# Mutating a minibinder against an Agaricomycetes LCCL domain-containing protein

The starting design is an 85-residue helical minibinder that lies across a helix and a nearby strand of its target, an LCCL domain-containing protein from Agaricomycetes.

Target sequence: MAVPAELTVLDISGKYVMNKTLSDSRTDTILQLEGVSWLKRKAVGLGTVTLSIKHYKNEDGVEHIDIDQTLTGGIQGASELRTLQWKGQEDEHPLFGAVIGKSRRVKAEELDIAFLQSDWTADTLEHGLIQAYIESNTVKSRTTWIANQTWGIEVINGERRYVRHVKFTGPKGEDIEAKFVYDYVGPL

Starting binder sequence: LSEEERRRALLALVLFFPQHFPEFEEDLEELEEEFDEDDPDDDPDLFEELLKLFKKHRSSLYKFRPYFYDRDVYRVFKDDILRSQ

Folding the sequences together gives this model.
Amino acid sequence: MAVPAELTVLDISGKYVMNKTLSDSRTDTILQLEGVSWLKRKAVGLGTVTLSIKHYKNEDGVEHIDIDQTLTGGIQGASELRTLQWKGQEDEHPLFGAVIGKSRRVKAEELDIAFLQSDWTADTLEHGLIQAYIESNTVKSRTTWIANQTWGIEVINGERRYVRHVKFTGPKGEDIEAKFVYDYVGPL
Amino acid sequence: LSEEERRRALLALVLFFPQHFPEFEEDLEELEEEFDEDDPDDDPDLFEELLKLFKKHRSSLYKFRPYFYDRDVYRVFKDDILRSQ
Repeated sequence: MAVPAELTVLDISGKYVMNKTLSDSRTDTILQLEGVSWLKRKAVGLGTVTLSIKHYKNEDGVEHIDIDQTLTGGIQGASELRTLQWKGQEDEHPLFGAVIGKSRRVKAEELDIAFLQSDWTADTLEHGLIQAYIESNTVKSRTTWIANQTWGIEVINGERRYVRHVKFTGPKGEDIEAKFVYDYVGPL
Repeated sequence: LSEEERRRALLALVLFFPQHFPEFEEDLEELEEEFDEDDPDDDPDLFEELLKLFKKHRSSLYKFRPYFYDRDVYRVFKDDILRSQ
């Protein structure tokens, strides 16, 4: 479903499920290039993952995005705590292993990758994108990849939707530019 | 839970729990090595092997409790493993 009319990239709080029909079909390929075992890829493909996103500023004015996953059957999945300070944060992800992530709010014109800059709504461009830059922690994971992402609101089939643009660089220089489109399923 | 929902719940647990006790993680890695990566289906042998794995570690099933938001789902999951032949 579309996001509520008042929802903008300034506050993406809510519950979301990825829309597989509207999203790039290469999800499994990207997961494989990230080193996710086939058993874990099978589990992802068979389950439904609901994202519960809490987007807020703390008392110091620092923007936070907290994401909790809920899997089929009410099982708690991964949790991601992002601060939009563009500082590398090491983490151990249950799917991706050791990663280093950094996030920020950024105006599209400050980026130099067309796929990450384009197709956003005017209000998204005005407020600025959320950039989520995630890479393998190669020393620990023994692989090398980058998922450079921008998040915002885009019109898909005439409806405002939460969308992630992902420029993925794989371990052998694979280059995949993919959109992942979400259904809004309710407030927190 | 339906049979399919139970299967999906068991498969989902692979994502999030093996690092909590190393013995389960070791058994899971061995299981992954036995299956052909090119076999794309809901293999009944895989589901059966996962059930055997959970039964082998039945005294540690309580370690999965915090990851179930629905207390009734956890109880059904646990009871099914303890009662399964």

The binder's first helix sets R8, L11, V14 and L15 against the target helix running from W38 to L46. Binder L28, E32, F35, E37 and L46 gather around target W38 and L39, with E32 hydrogen-bonded to target S37. On the strand side, binder L13 and F68 meet target I75, and binder Y69 meets target G74.

Every structure and binding change here is computed by a model, not measured. Mutations are always in the binder, and each mutant is built on and compared with the current lead, initially the starting design.

## Mutant 1: R8V+L13F+E37K

Is R8V+L13F+E37K expected to gain or lose affinity for the target?

Prediction: Neither; affinity is conserved. Valine at 8 gives up arginine's hydrogen bond to the target L46 backbone and touches T72 instead. F13 leaves target I75, and K37 loses both target W38 and the salt bridge to R41. Binder A12 and F17 now reach I75, which may offset those losses. The starting design remains the lead.

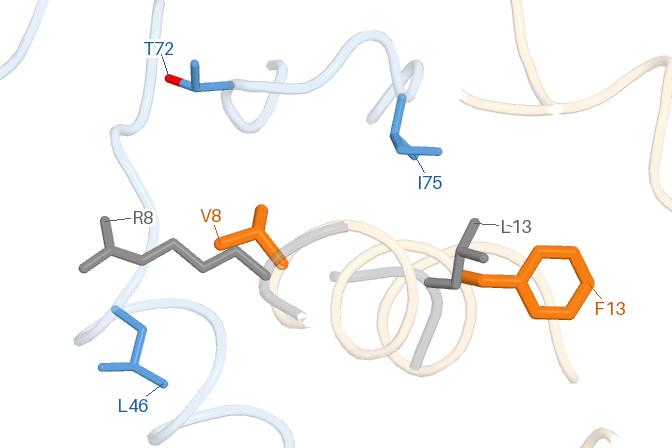
R8V and L13F near target L46, T72 and I75, with old side chains in gray, new ones in orange and target residues in blue. Throughout, dashed lines are the polar contacts of just the one model drawn; the discussion ignores those that don't recur across predictions.

## Mutant 2: D70R

Is D70R predicted to be favourable or unfavourable for binding?

Prediction: Favourable. The loop aspartate only grazes target G74, and the arginine has no stable partner, so direct contacts do not explain the gain. The binder shifts: its L11 reaches target G47 and T72 and its V14 reaches K40, while its F68 and Y69 leave the strand. D70R is carried forward as the current lead.

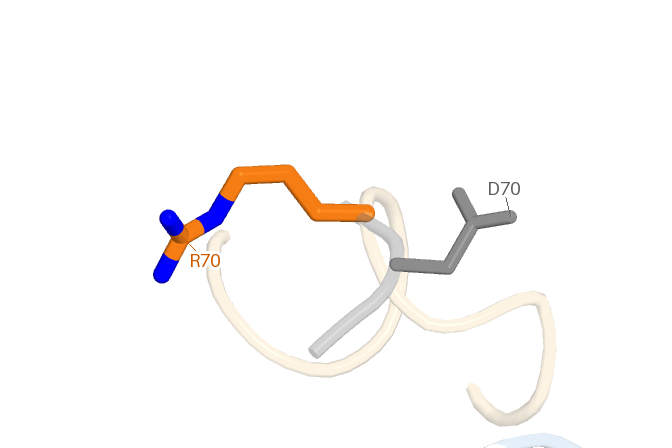
D70R, with no target residue close enough to be drawn.

## Mutant 3: R7K+L11Y+V73I

Is R7K+L11Y+V73I predicted to strengthen or weaken binding?

Prediction: Weaken it. In the first helix, K7 loses a faint contact with target L46, and Y11 touches target K42, A43 and L46 where leucine touched A43, G47 and T72. I73 keeps target I75. The binder moves, breaking the salt bridge from its E25 to target K40. The larger tyrosine may drive that movement, but the three mutations cannot be separated.

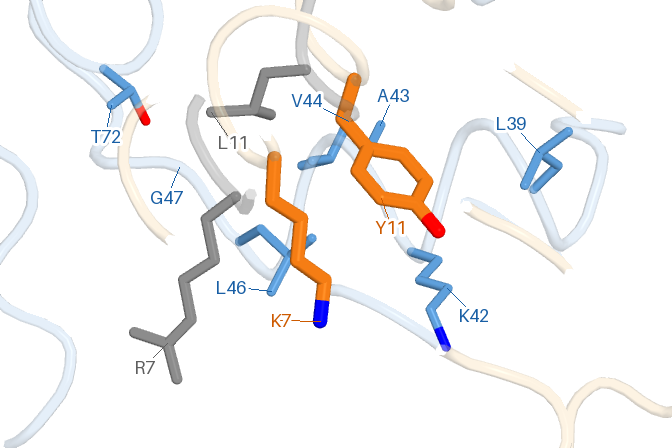
L11Y and R7K beside target L39, K42, A43, V44, L46, G47 and T72.

## Mutant 4: E25Q

Is E25Q a predicted upgrade over the current lead?

Prediction: No, it's a downgrade. Removing this charge from the second helix turns the salt bridge with target K40 into a hydrogen bond. The binder also shifts, pulling its L11 off target G47 and T72 and its V14 off A43. The cost may come from that rearrangement as much as from the missing charge.

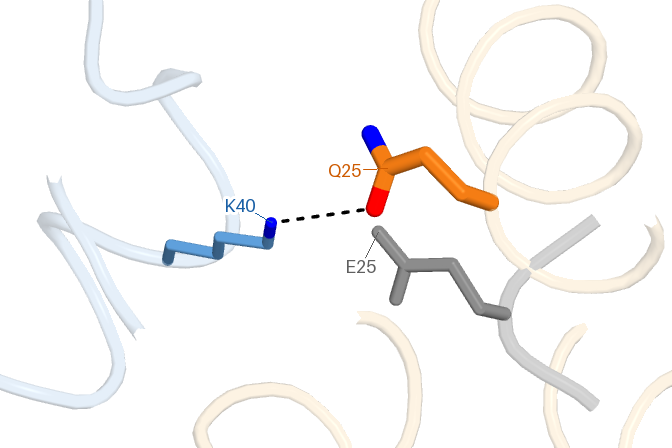
E25Q next to target K40.

## Mutant 5: L28W+E32V+L46W

Does L28W+E32V+L46W strengthen binding in the model?

Prediction: No, binding gets much weaker. The model cannot place this binder reliably, so its new contacts are unknown. All three original residues lie by target L39, and E32 hydrogen-bonds to S37 and the backbone of W38 and L39. Valine's side chain cannot make such bonds, and two tryptophans could crowd the site, though no single cause is established.

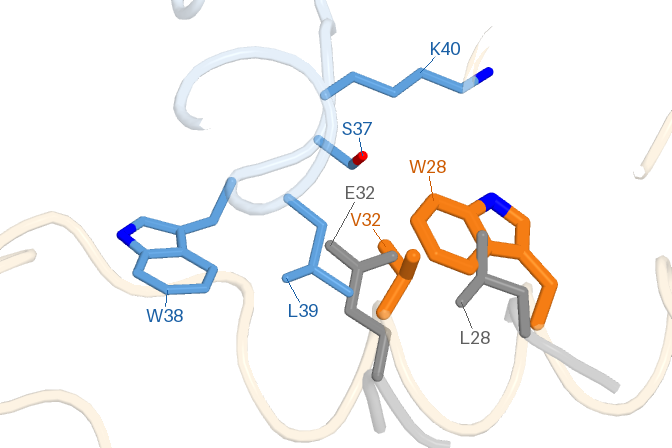
E32V and L28W near target S37, W38, L39 and K40.

## Mutant 6: P40L

Should P40L gain or lose predicted affinity relative to the current lead?

Prediction: It loses affinity. Proline in the binder's third helix rests against target K42, whereas leucine goes to W38. The binder shifts, and its L11 and V14 lose contacts with target G47, T72 and A43. Proline's rigidity may help hold the local shape.

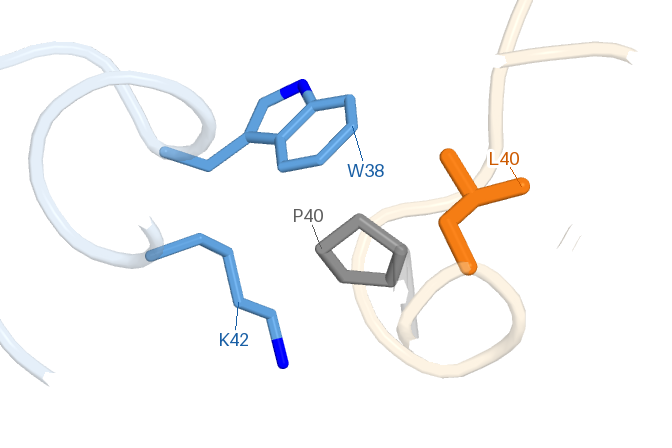
P40L beside target W38 and K42.

## Mutant 7: A9I+P18S+E37P

Is A9I+P18S+E37P expected to be favourable or unfavourable for binding?

Prediction: Strongly favourable. I9 and S18 make only slight new contacts, with target I75 and K40 respectively, and P37 touches W38 as glutamate did. The binder settles differently, bringing its A12, L13 and L15 onto target T72, I75 and L71, while L11 leaves G47 and T72. Removing a proline from the first helix and adding one to a loop could favour this arrangement, but no mutation is tested alone. All three join D70R in the current lead.

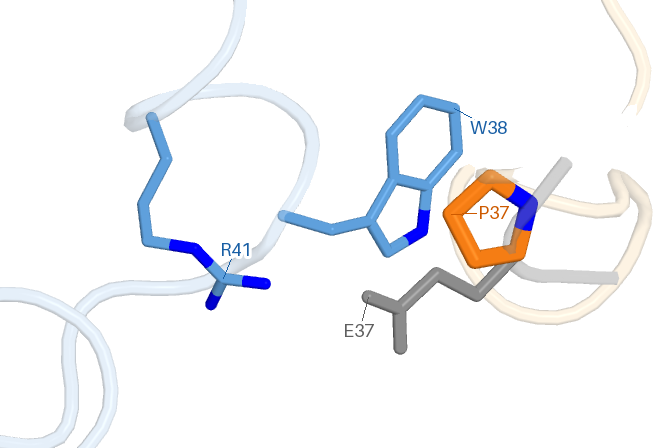
E37P near target W38 and R41.

## Mutant 8: E32H

Will E32H strengthen or weaken predicted binding?

Prediction: Weaken it. Histidine still hydrogen-bonds to target W38, but it loses the bonds to S37 and the L39 backbone. These residues sit at the start of the target helix, where exposed backbone NH groups welcome a negatively charged acceptor. Glutamate probably caps that helix end better than histidine can.

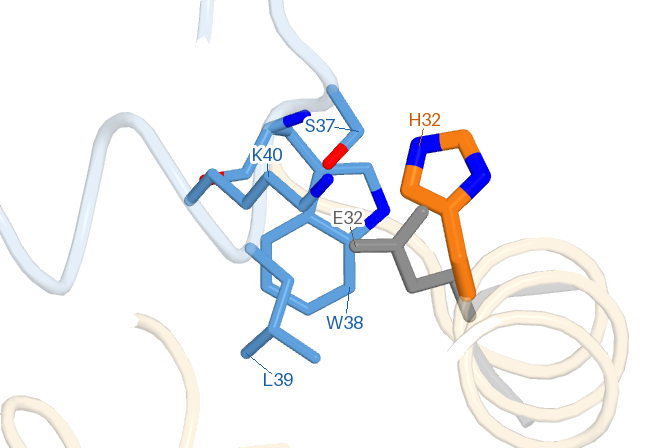
E32H at target S37, W38, L39 and K40.

## Mutant 9: L50I

Does the model rate L50I as an upgrade for binding?

Prediction: No, it's a sideways move. In the third helix, isoleucine makes fuller contact with target L39 than leucine does, and binder F47 reaches target K42. Binder E32, however, loses its hydrogen bond to the L39 backbone. The changes may cancel, and the lead keeps L50.

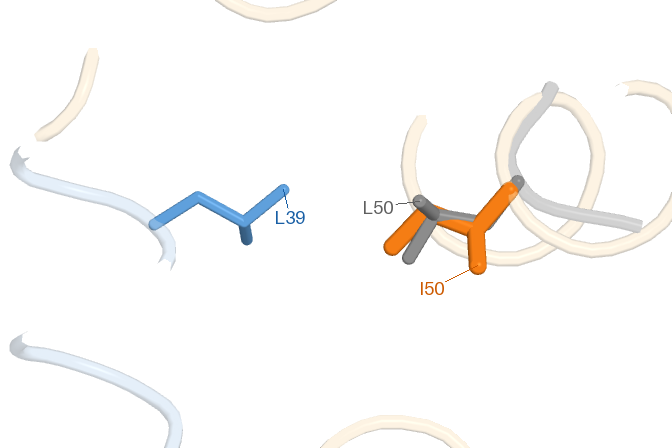
L50I beside target L39.

## Mutant 10: R8E+L15W+P37F

Is R8E+L15W+P37F predicted to strengthen binding?

Prediction: No, binding gets far weaker. E8 adds target G47 and T72 to its L46 contact, W15 trades A43 for V44 and L95, and F37 stays on W38. Meanwhile binder E25 loses its salt bridge to target K40, and binder E32 loses a backbone hydrogen bond to W38. The added bulk may disturb these polar contacts, although the responsible mutation is unknown.

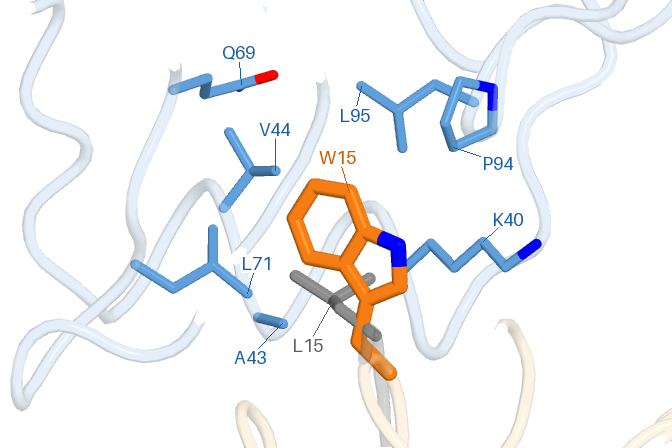
L15W among target K40, A43, V44, Q69, L71, P94 and L95.

## Mutant 11: L11K

Is L11K expected to gain or lose affinity?

Prediction: It loses a great deal of affinity. Leucine lies along the target helix against L39, K42, A43 and L46. Lysine keeps only A43 and L46, and neighbouring binder A12 comes off target T72. A positive charge probably suits this largely nonpolar patch poorly, especially with target K42 nearby.

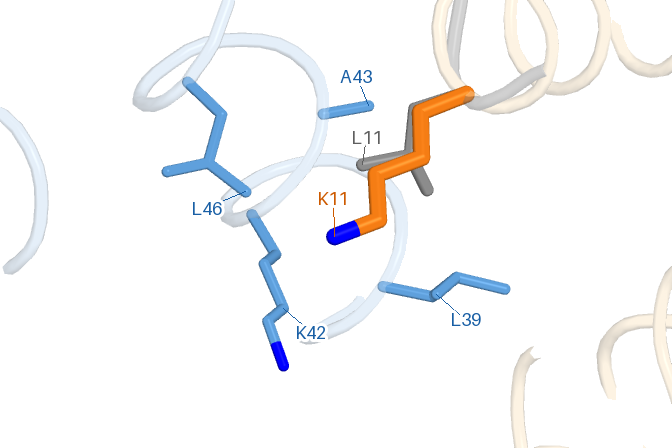
L11K against target L39, K42, A43 and L46.

## Mutant 12: L13V+S18E+E32W

Is the modelled effect of L13V+S18E+E32W on binding favourable or unfavourable?

Prediction: Strongly unfavourable. The binder adopts a different pose. The shorter V13 no longer touches target I75, and E18 lies against L39 and K40. W32 contacts target W38, K42 and L46 but makes none of glutamate's hydrogen bonds. Losing those bonds plausibly contributes, though the other mutations may share the cost.

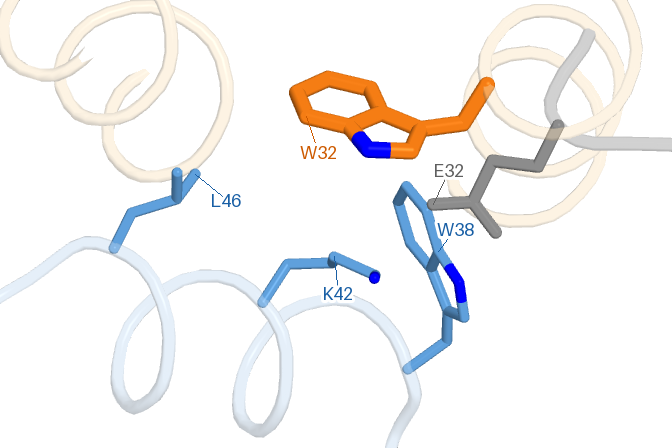
E32W near target W38, K42 and L46, with the old binder laid onto the new pose.

## Mutant 13: E32R

Is E32R predicted to strengthen or weaken binding?

Prediction: Weaken it greatly. Arginine rests against target S37 and W38, but all the hydrogen bonds from this position disappear, along with the L39 contact. Its side chain is a positively charged donor, a poor match for a helix end that appears to want an acceptor.

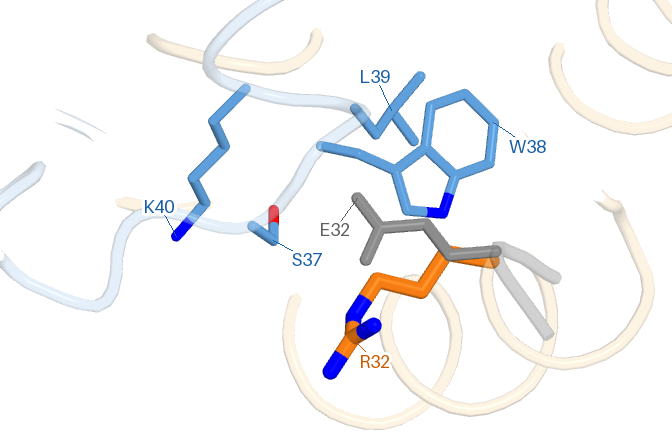
E32R at target S37, W38, L39 and K40.

## Mutant 14: F16I

Is F16I expected to be an upgrade over the current lead?

Prediction: No, it's a major downgrade. From the first helix, phenylalanine covers target I75 and Q76, while isoleucine reaches only I75. Both are hydrophobic, so the difference probably lies in the reach and flat face of the aromatic ring.

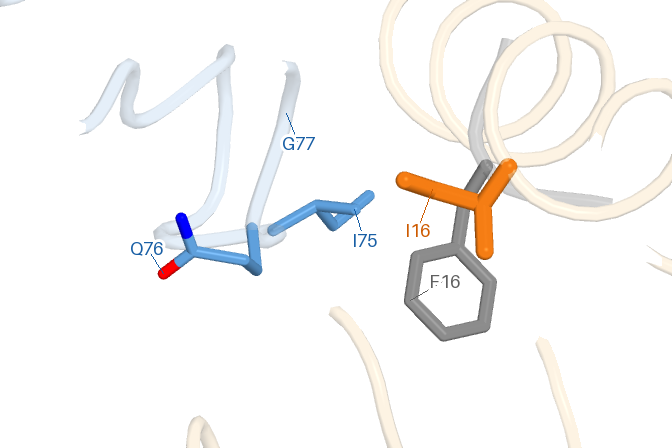
F16I beside target I75, Q76 and G77.

## Mutant 15: E25Q

Does E25Q strengthen predicted binding in the current lead, which carries A9I+P18S+E37P?

Prediction: No, binding stays about the same. The salt bridge to target K40 again becomes a hydrogen bond, but this time the binder stays in place, unlike in mutant 4. The charge appears dispensable when the rest of the interface holds the pose. The lead keeps E25.

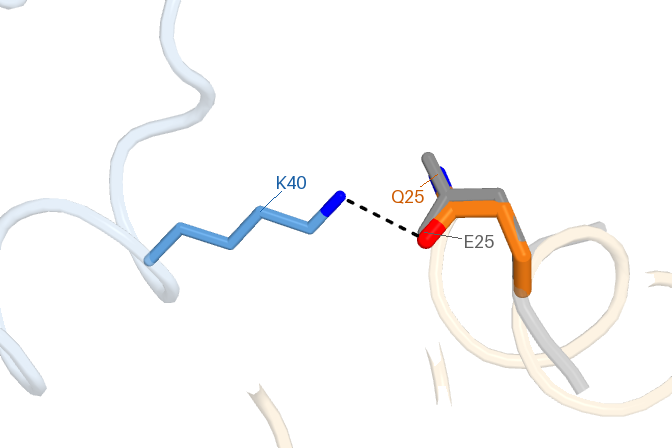
E25Q alongside target K40.

## Mutant 16: V73Y

Does V73Y gain or lose affinity in the model?

Prediction: It loses affinity sharply. Valine in the fourth helix sits against target G73 and I75. Tyrosine keeps both and adds hydrogen bonds to the T72 and G73 backbone, yet binder A12 loses T72 and binder F16 loses Q76. The large ring probably wedges the first helix away from the strand.

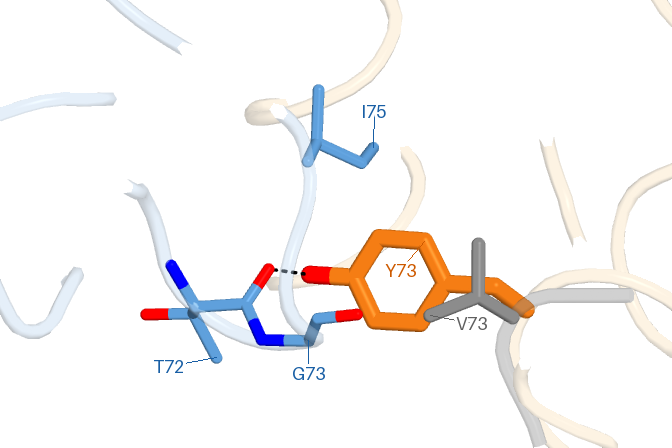
V73Y against target T72, G73 and I75.

## Mutant 17: A12V+E32K+F68I

Is A12V+E32K+F68I predicted to be favourable or unfavourable for binding?

Prediction: Strongly unfavourable. No reliable bound arrangement emerges, so only the old contacts are known: A12 with target T72, E32 with the helix start, and F68 with I75. Lysine reverses the charge at 32 as arginine does, which could be enough, but the other mutations are not tested separately.

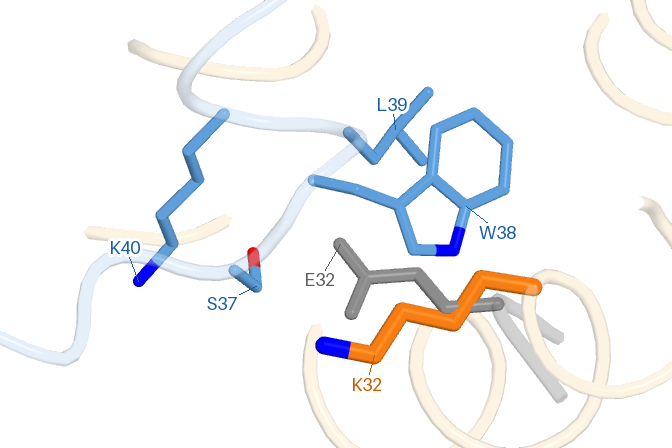
E32K near target S37, W38, L39 and K40.

## Mutant 18: L15E+E32Q+F68M

Is L15E+E32Q+F68M expected to strengthen or weaken binding?

Prediction: Weaken it greatly. E15 keeps target L71 but loses K40 and A43, and M68 lets go of I75. Q32 preserves hydrogen bonds with W38 and L39 but drops the one to S37. Lost hydrophobic contact, a charge near nonpolar residues and a weaker helix cap could all contribute.

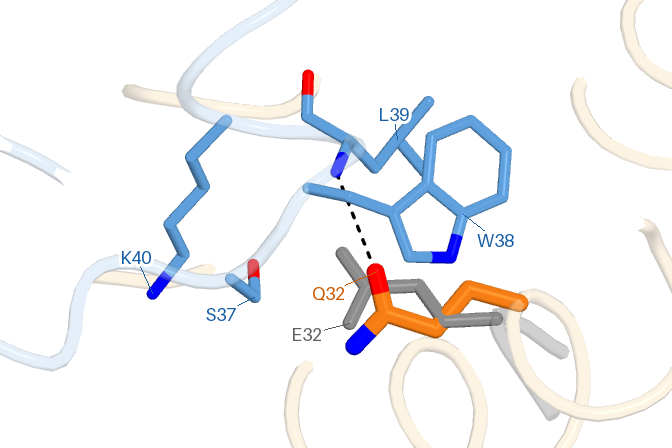
E32Q at target S37, W38, L39 and K40.

## The final design

The best design overall is mutant 7, which carries A9I+P18S+E37P+D70R. Its predicted binding is far better than the starting design's, and its interface is modelled with confidence.

Final binder sequence: LSEEERRRILLALVLFFSQHFPEFEEDLEELEEEFDPDDPDDDPDLFEELLKLFKKHRSSLYKFRPYFYRRDVYRVFKDDILRSQ

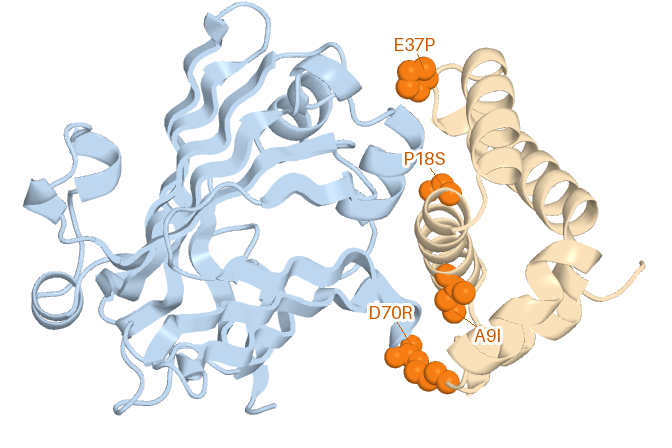
The whole final complex, with the target in pale blue, the binder in pale orange and side chains that differ from the start as orange spheres.

## What this target wants from a binder

At the start of the target helix, the predictions favour glutamate at binder position 32, hydrogen-bonding to S37 and the backbone around W38 and L39. Every mutant that replaces it fares worse, including histidine and arginine alone. Binder L28, F35, P37 and L46 supply nonpolar surroundings for target W38 and L39.

Along that helix, the predictions favour leucine at binder 11 and, less certainly, at 15, which bridges to target L71. Binder E25 pairs with target K40, although glutamine does about as well in the final pose. Around target T72 to Q76, they favour an aromatic ring at binder 16 and a compact valine at 73, accompanied by A12, L13 and F68.

The four retained mutations make few direct contacts and may act mainly by repositioning the binder. The predictions argue against positive charge at 11 or 32, a smaller side chain at 16, and bulk at 73, even when that bulk brings new hydrogen bonds.